Interviewer: How does a small helical protein grip a site where hydrophobic side chains lie among charged groups and polar loops? The target is the glutamine amidotransferase domain of GMP synthase from Desulfotalea psychrophila.

Its sequence is: KIIILDFGSQTTQLIARRVREMKVYSEIHPFSLPLEKLKELNPTGIILSGGPCSVYDDDAPHSDAGLFELGVPVFGICYGAQLMIQQLGGSVEKAEKREFGKAEIQILNDSDLFAGLDVARSHQVWMSHGDRVEVIPDQFEVSAESAHSPYAALRHRSKPFVAVQFHPEVVHSIIGTDLLRNFVFGLCKCQAT

The starting 63-residue minibinder is: QSEVDRLIEEVQAVDEDTLTEEDYKRYKELLEYAAEQMKNINPKKSQILMELILVLEYYYYMR

Structure prediction before any mutation:
């Protein structure tokens, strides 16, 4: 079971649809889902959706950081990536230019999300953000970059935490299905039904 | 109720299975215009409007 925490992106339903297309069960829950309730759902993996807020806004949606202690893989997408990094000791900043539209990423490390993808070529993704990760915690490394997002994708060095600044769930992110498949089956070890 | 808020609610209520090409093109045009009008006034709402286009693109192209 994949649990998707909703931080306000209009595309959150598309994440669930992509996972369902892989024959894997998922549930969307509010970002405010209490940690105790999240444990009761017994997730095999957790996805943190995008959203329109900055992590530093007074009313910014924050989930209980205890979710990172549950022993399950976590995939942060756009806002969810920024929240993951901020909650785990990094920082987020406003980007010099808002990045909105098609972008090309270069894969730097083909482990975890990028397993089986061609690292010799760039890949088209869809960016939609005004903020970006500024400082990453020492425990994370960069797994992909783009011209305007040096931290287009990040992975934790020892825990199954992965993050992307782009939206793998939308049609314009050409490799998005591959990334979601690698998370669901590669990191989470889900079984298709 | 602003016209932008009404548009957001209308698009959020769209039935994926009945979305026509004409409706998709009309909604996309309306959403793009509204997002441009809002980009400096309310950037968060502008982002919501643009994300709805992505949802409609999924419905139209992936069904």
């Amino acid at each position: 079971k994949i649990i998707i925490l909703d931080f306000g992106s209009q595309t959150t339903q598309l994440i669930a649809r992509r996972v369902r297309e892989m024959k894997v069960y998922s549930e969307i829950h509010p970002f405010s889902l209490p940690l105790e309730k999240l444990k009761e759902l017994n997730p095999t993996g957790i996805i943190l959706s995008g959203g329109p807020c900055s992590v530093y806004d007074d009313d910014a949606p924050h989930s209980d950081a205890g979710l990172f202690e549950l022993g399950v893989p976590v995939f942060g997408i756009c806002y969810g990536a920024q929240l993951m990094i901020q909650q785990l000791g990094g920082s987020v900043e406003k980007a010099e230019k808002r990045e909105f539209g098609k972008a090309e990423i270069q894969i730097l490390n083909d482990s975890d999300l990028f397993a089986g993808l061609d690292v010799a070529r760039s890949h088209q993704v869809w960016m939609s953000h005004g903020d970006r990760v500024e400082v990453i915690p020492d425990q994370f490394e960069v797994s992909a970059e783009s011209a305007h997002s040096p931290y287009a994708a990040l992975r934790h060095r020892s825990k199954p935490f992965v993050a992307v600044q782009f939206h793998p769930e939308v049609v314009h992110s050409i490799i998005g299905t591959d990334l979601l498949r690698n998370f669901v089956f590669g990191l989470c070890k889900c079984q298709a039904t | 109720q602003s016209e932008v808020d009404r548009l957001i609610e209308e698009v959020q209520a769209v039935d994926e299975d009945t979305l026509t090409e004409e409706d998709y093109k009309r909604y996309k045009e309306l959403l793009e215009y509204a997002a441009e009008q809002m980009k400096n006034i309310n950037p968060k709402k502008s982002q919501i409007l643009m994300e709805l286009i992505l949802v409609l693109e999924y419905y139209y192209y992936m069904r």

Designer: It has to cover the greasy surfaces without stranding polar groups, and this binder meets the site mainly with its third helix. All structures and binding outcomes here are computed, not measured. Each mutant is built from, and compared with, the best design so far, which I call the reference.

Interviewer: What happens with E16A, V55L, Y58V and M62Q in the binder?

Designer: Loop residue E16 forms a salt bridge with target R17. On helix 3, V55 rests on target Q10 and T11, and M62 on target V171. Y58 lies against target L14, R17 and R18 and hydrogen-bonds to E21. The predicted effect is negative. The binder docks differently: L55 moves to the target's F100 and W126 region, V58 to target Q10, and Q62 to the target backbone at S128 and G130, while A16 only grazes target R98. No single mutation can be blamed.

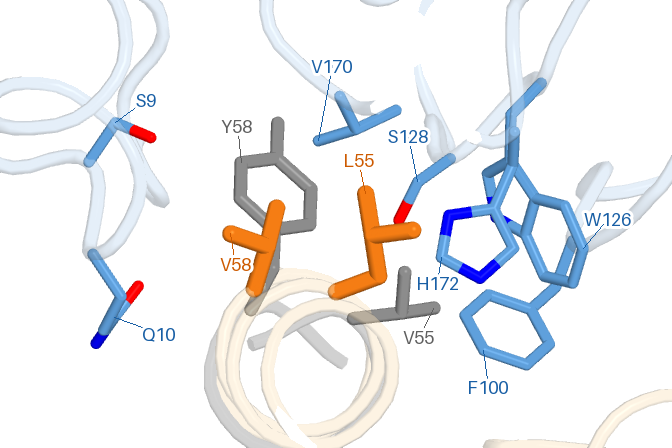
V55L and Y58V near target Q10, F100 and W126, with the old binder laid onto the new pose, old side chains gray, new ones orange and target residues blue. Here and below, any dashes link polar atoms that lie close in one sampled model; the text follows the consensus of the predictions, so the two can differ.

Interviewer: And L54I alone?

Designer: Binder L54 nestles against target T11, W126 and V170. Here the predicted effect is negative. Isoleucine keeps the latter two but loses T11, and binder E57 and Y58 stop packing against target H172 and R18, respectively. Branching nearer the backbone probably fits this hydrophobic patch less well.

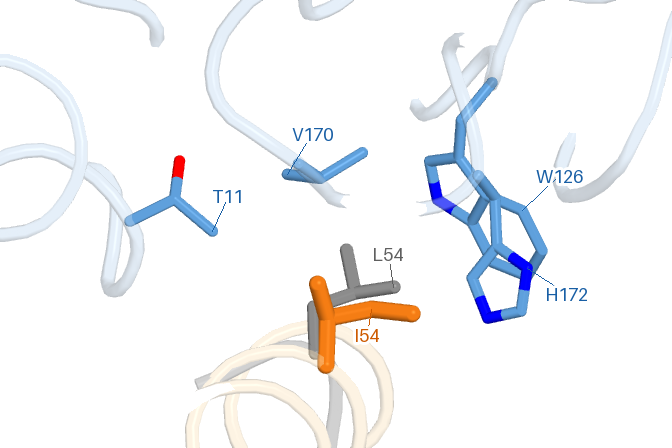
L54I among target T11, W126, V170 and H172.

Interviewer: What about Y58R?

Designer: It replaces the ring lying along target L14, R17 and R18, and the predicted effect is negative. No reliable binding mode emerges. Plausibly, the target's arginines repel another positive charge, and the ring's flat surface is missed.

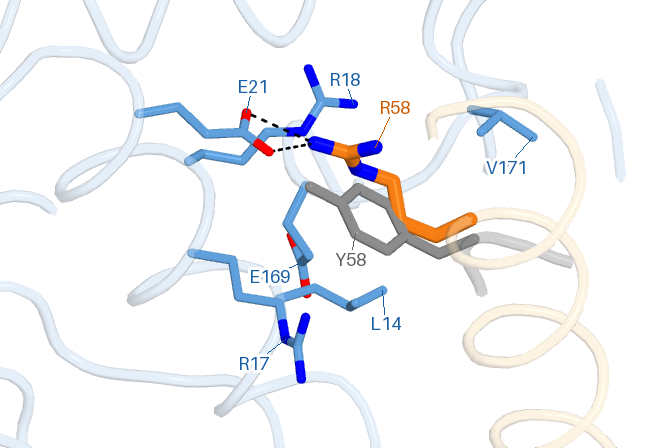
Y58R with target L14, R17, R18 and E21.

Interviewer: How do Q47H, M50H, E57D and M62R fare together?

Designer: All sit on helix 3. Q47 touches target P52 and hydrogen-bonds to the G51 backbone, M50 meets target F100, E57 hydrogen-bonds to target H172, and M62 touches target V171. The predicted effect is positive, so this becomes the reference. H47, H50 and D57 keep those partners, except for the backbone bond. R62 has no settled partner, and binder Y58 now reaches target V171. The shorter aspartate may hold the target histidine more neatly, but this mutant cannot assign credit.

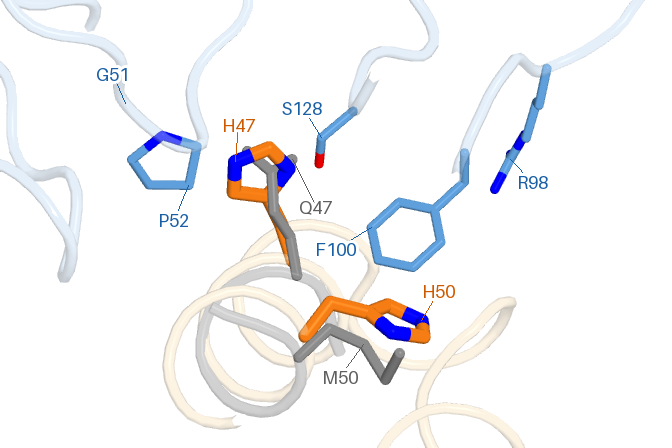
Q47H and M50H beside target G51, P52 and F100.

Interviewer: Take Q12K, E16I, V55F and D57N.

Designer: Q12, on helix 1, hydrogen-bonds to target Q10. E16 pairs with target R17, V55 covers target Q10 and T11, and binder D57 bonds to target H172. The predicted effect is strongly negative, with no dependable placement. Phenylalanine may crowd the site, and removing two acids while adding a lysine may suit the target's arginines poorly.

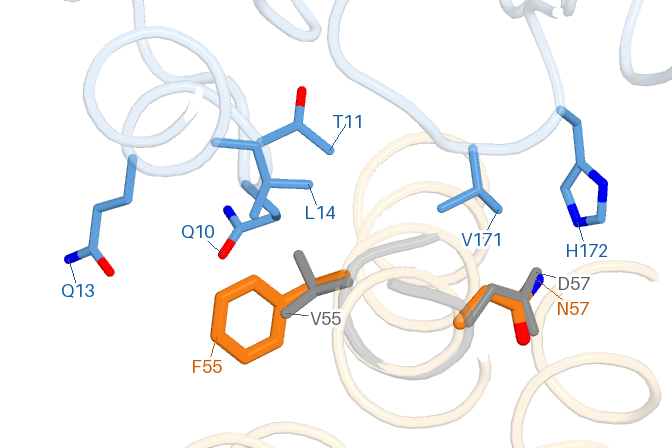
V55F and D57N with target Q10, T11 and H172.

Interviewer: What of K44I, E51R, D57T and R63Y?

Designer: Binder K44 lies on target P52 and C53 and forms salt bridges with the target's own D57 and D59. E51 hydrogen-bonds to target S9 and the Q10 backbone. Binder D57 holds target H172, while terminal R63 has no lasting contact. This set has a large negative predicted effect, and docking becomes uncertain. Lost salt bridges could contribute, as could replacing a hydrogen-bond acceptor with a donor at 51.

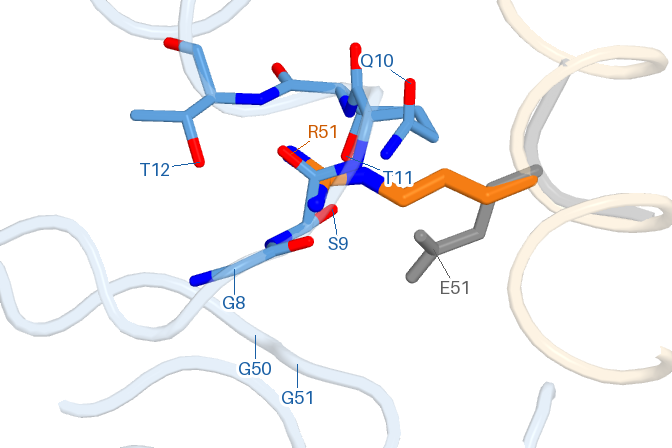
E51R near target S9, Q10 and T11, with the mutant laid onto the earlier design's pose.

Interviewer: And K44R, L52H, L54T and D57T?

Designer: K44 pairs with the target's aspartates, L52 leans on target Q10, L54 covers the target's W126 patch, and binder D57 meets target H172. The predicted effect is sharply negative, leaving no trustworthy pose. Arginine preserves the charge, so I suspect the lost leucines or aspartate, though none is isolated.

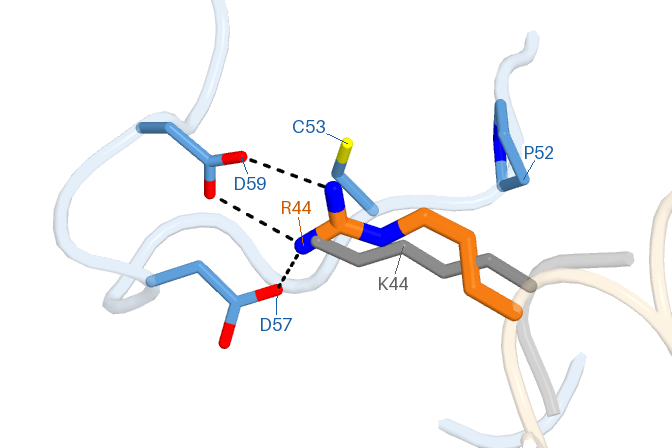
K44R with target P52, C53, D57 and D59.

Interviewer: What does H50P with D57E do?

Designer: H50 touches target F100, and binder D57 bonds to target H172. The predicted effect is very negative. Both contacts survive, while binder V55 gains target L14 and Y58 loses target V171. Those shifts explain little. Proline, lacking a backbone NH, probably disturbs the middle of the binding helix.

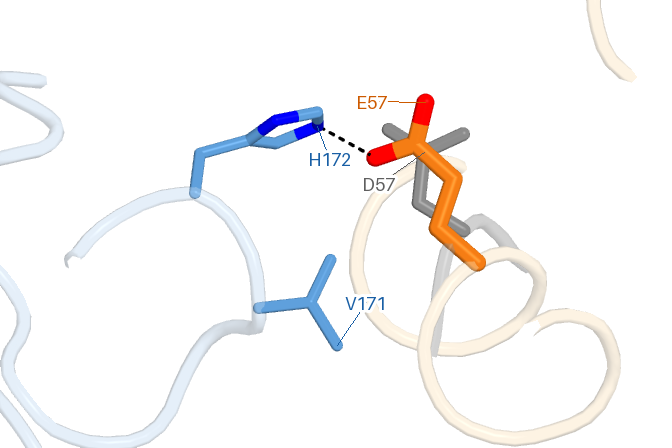
D57E beside target V171 and H172.

Interviewer: How about E16I and L52Y?

Designer: E16 pairs with target R17, and L52 rests on target Q10. Their replacement has a strongly negative predicted effect. Y52 gains a hydrogen bond to Q10, but binder Q12 loses its own. I16 finds no stable partner, and binder Y59 moves against target R17. The new contacts apparently fail to repay the lost polar ones.

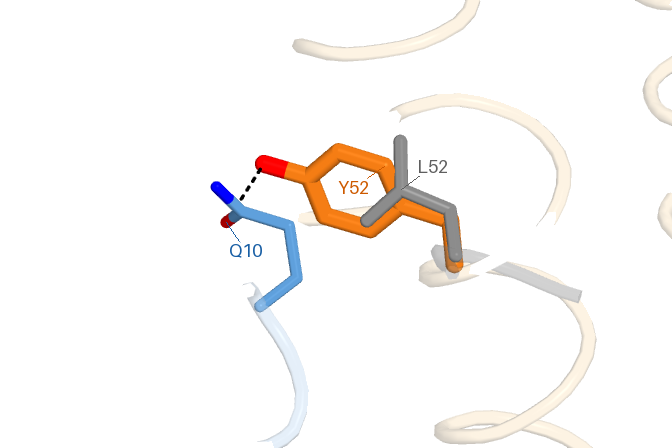
L52Y beside target Q10.

Interviewer: And E3P?

Designer: E3 sits at the start of the binder's first helix, with no regular target contact. The predicted effect is positive, and E3P joins the reference. Proline makes no lasting contact either, so the interface doesn't explain this. A helix's first turn accommodates proline well, and it may stiffen that end.

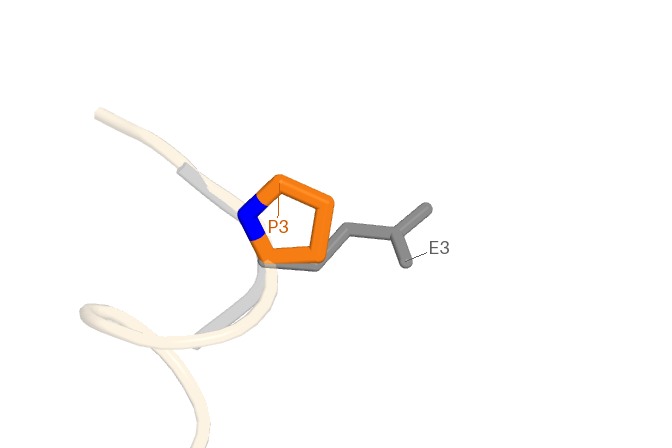
E3P, with no target residue close enough to draw.

Interviewer: What comes of Q12L, E16Y, I48V and L54K?

Designer: Q12 and E16 hold target Q10 and R17, I48 touches target Q10 and P52, and L54 sits on target T11, W126 and V170. The predicted effect is heavily negative, and the binder has no convincing placement. Burying lysine in a hydrophobic patch is a likely cost, alongside the altered polar partners.

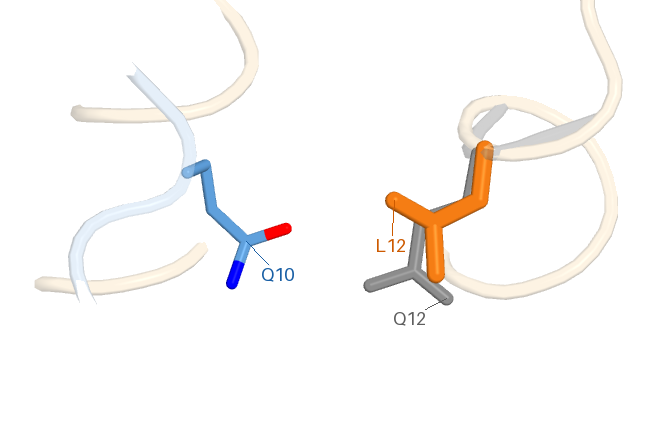
Q12L near target Q10, with the mutant laid onto the earlier design's pose.

Interviewer: Suppose R62M restores the methionine.

Designer: In the current reference, R62 forms a salt bridge with target E21. The predicted effect is neutral, so arginine stays. M62 touches target V171 instead, and binder H47 gains target G51. A salt bridge and a hydrophobic contact seem roughly interchangeable here.

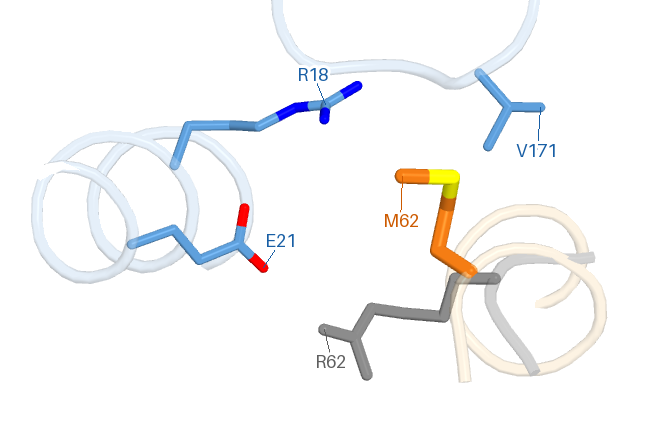
R62M with target R18, E21 and V171.

Interviewer: What about P43D, E51Y, D57Y and R62H?

Designer: P43 just brushes target R98. Binder E51, D57 and R62 make polar links to target S9 and Q10, H172, and E21, respectively. A large negative predicted effect follows, without a credible pose. Bulky tyrosines may be unable to reproduce the carboxylates' hydrogen bonds.

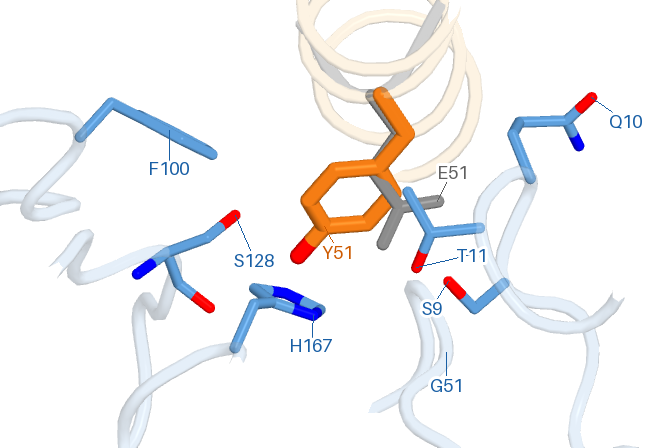
E51Y near target S9, Q10 and F100, with the mutant laid onto the earlier design's pose.

Interviewer: And Q12P, E16K, K44Y and L54F?

Designer: The original residues engage the target's Q10, R17, aspartate pair and W126 patch, in that order. The predicted effect is strongly negative. F54 additionally reaches target S128 and H167, but P12 loses its hydrogen bond, K16 only skims target R17, and Y44 keeps just target P52. Binder V55 also leaves target T11. Extra packing apparently cannot offset these losses, and proline may also distort helix 1.

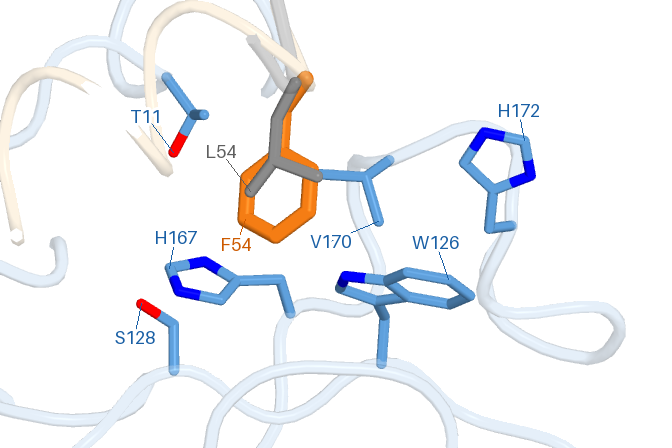
L54F among target T11, W126, S128, H167 and V170.

Interviewer: How does K44W, H47D, L52Y and Y59E turn out?

Designer: K44 bridges to the target's aspartates, and H47 now touches target P52 and F100 and hydrogen-bonds to R98. L52 meets target Q10, while Y59 grazes target R17. For this mutant the predicted effect is steeply negative, with docking unresolved. Removing a positive charge and adding a negative one near the target's acidic loop may be responsible.

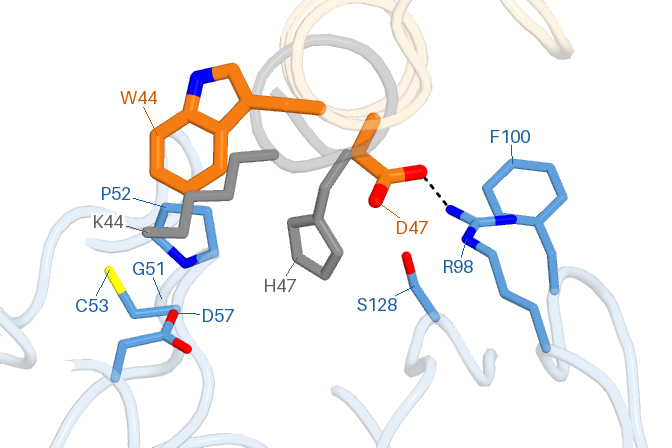
K44W and H47D with target P52, D57, R98 and F100.

Interviewer: What happens with E51S, D57E, Y58E and R62G?

Designer: E51 bonds to target S9 and Q10, and binder D57 to target H172. Y58 spans target L14, R17, R18 and V171, and both it and R62 engage target E21. The predicted effect is very negative. E58 gains salt bridges to both target arginines and E57 keeps its partner, but S51 loses the hydrogen bonds and G62 has no steady contact. Charge pairing seems insufficient to cover the loss of those bonds and the ring.

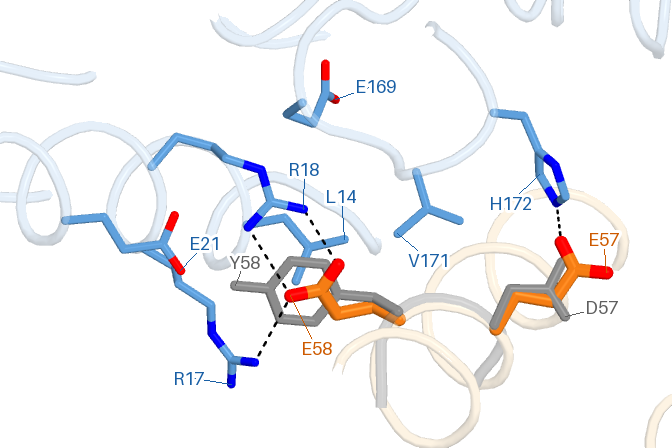
Y58E and D57E with target L14, R17, R18 and H172.

Interviewer: And N40D with Y58F?

Designer: N40, on helix 2, has no persistent target contact, while Y58 covers that same patch and hydrogen-bonds to target E21. The predicted effect is positive, and both mutations enter the reference. F58 keeps the ring's contacts without the hydrogen bond, D40 stays unengaged, and binder R62 gains target V171. The hydroxyl looks dispensable, though either mutation could supply the gain.

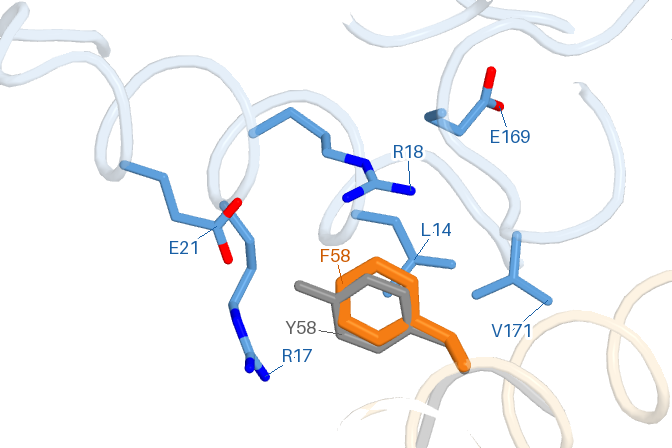
Y58F with target L14, R17, R18, E21 and V171.

Interviewer: Which design is best overall?

Designer: The one carrying E3P, N40D, Q47H, M50H, E57D, Y58F and M62R. Its predicted binding is far better than the starting design's, and its interface is modelled with confidence.

Its sequence is: QSPVDRLIEEVQAVDEDTLTEEDYKRYKELLEYAAEQMKDINPKKSHILHELILVLDFYYYRR

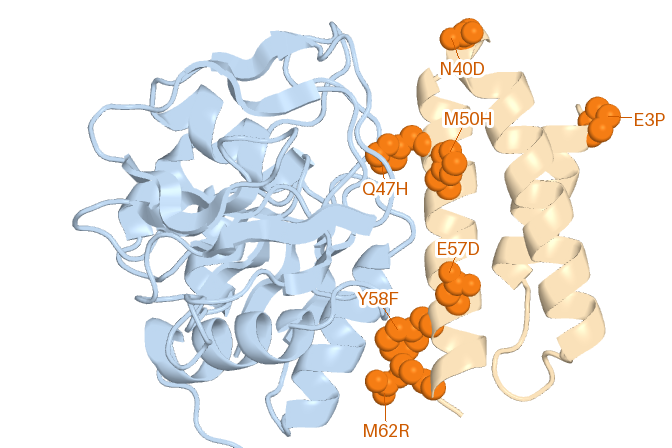
The whole final complex, with the target pale blue, the binder pale orange and side chains that differ from the start as orange spheres.

Interviewer: So what does this target want from a binder?

Designer: The predictions favor an unbroken helix combining fitted hydrophobic side chains with polar anchors. Single mutations give the clearest evidence: leucine over isoleucine at 54, against target T11, W126 and V170, and an aromatic ring over arginine at 58, along target L14, R17 and R18.

The anchors are inferred from combined mutations, so they are less certain. The favored designs keep K44 by the target's aspartates, E51 at target S9 and Q10, an acid at 57 facing target H172, and Q12 and E16 reaching target Q10 and R17. Aliphatic binder residues at 48, 52 and 55 surround target Q10, and histidines at 47 and 50 meet target P52 and F100. Position 62 accepts arginine or methionine.

The predictions argue against proline in the middle of the binding helix, polar or charged side chains at 54, and giving up established polar contacts for extra bulk.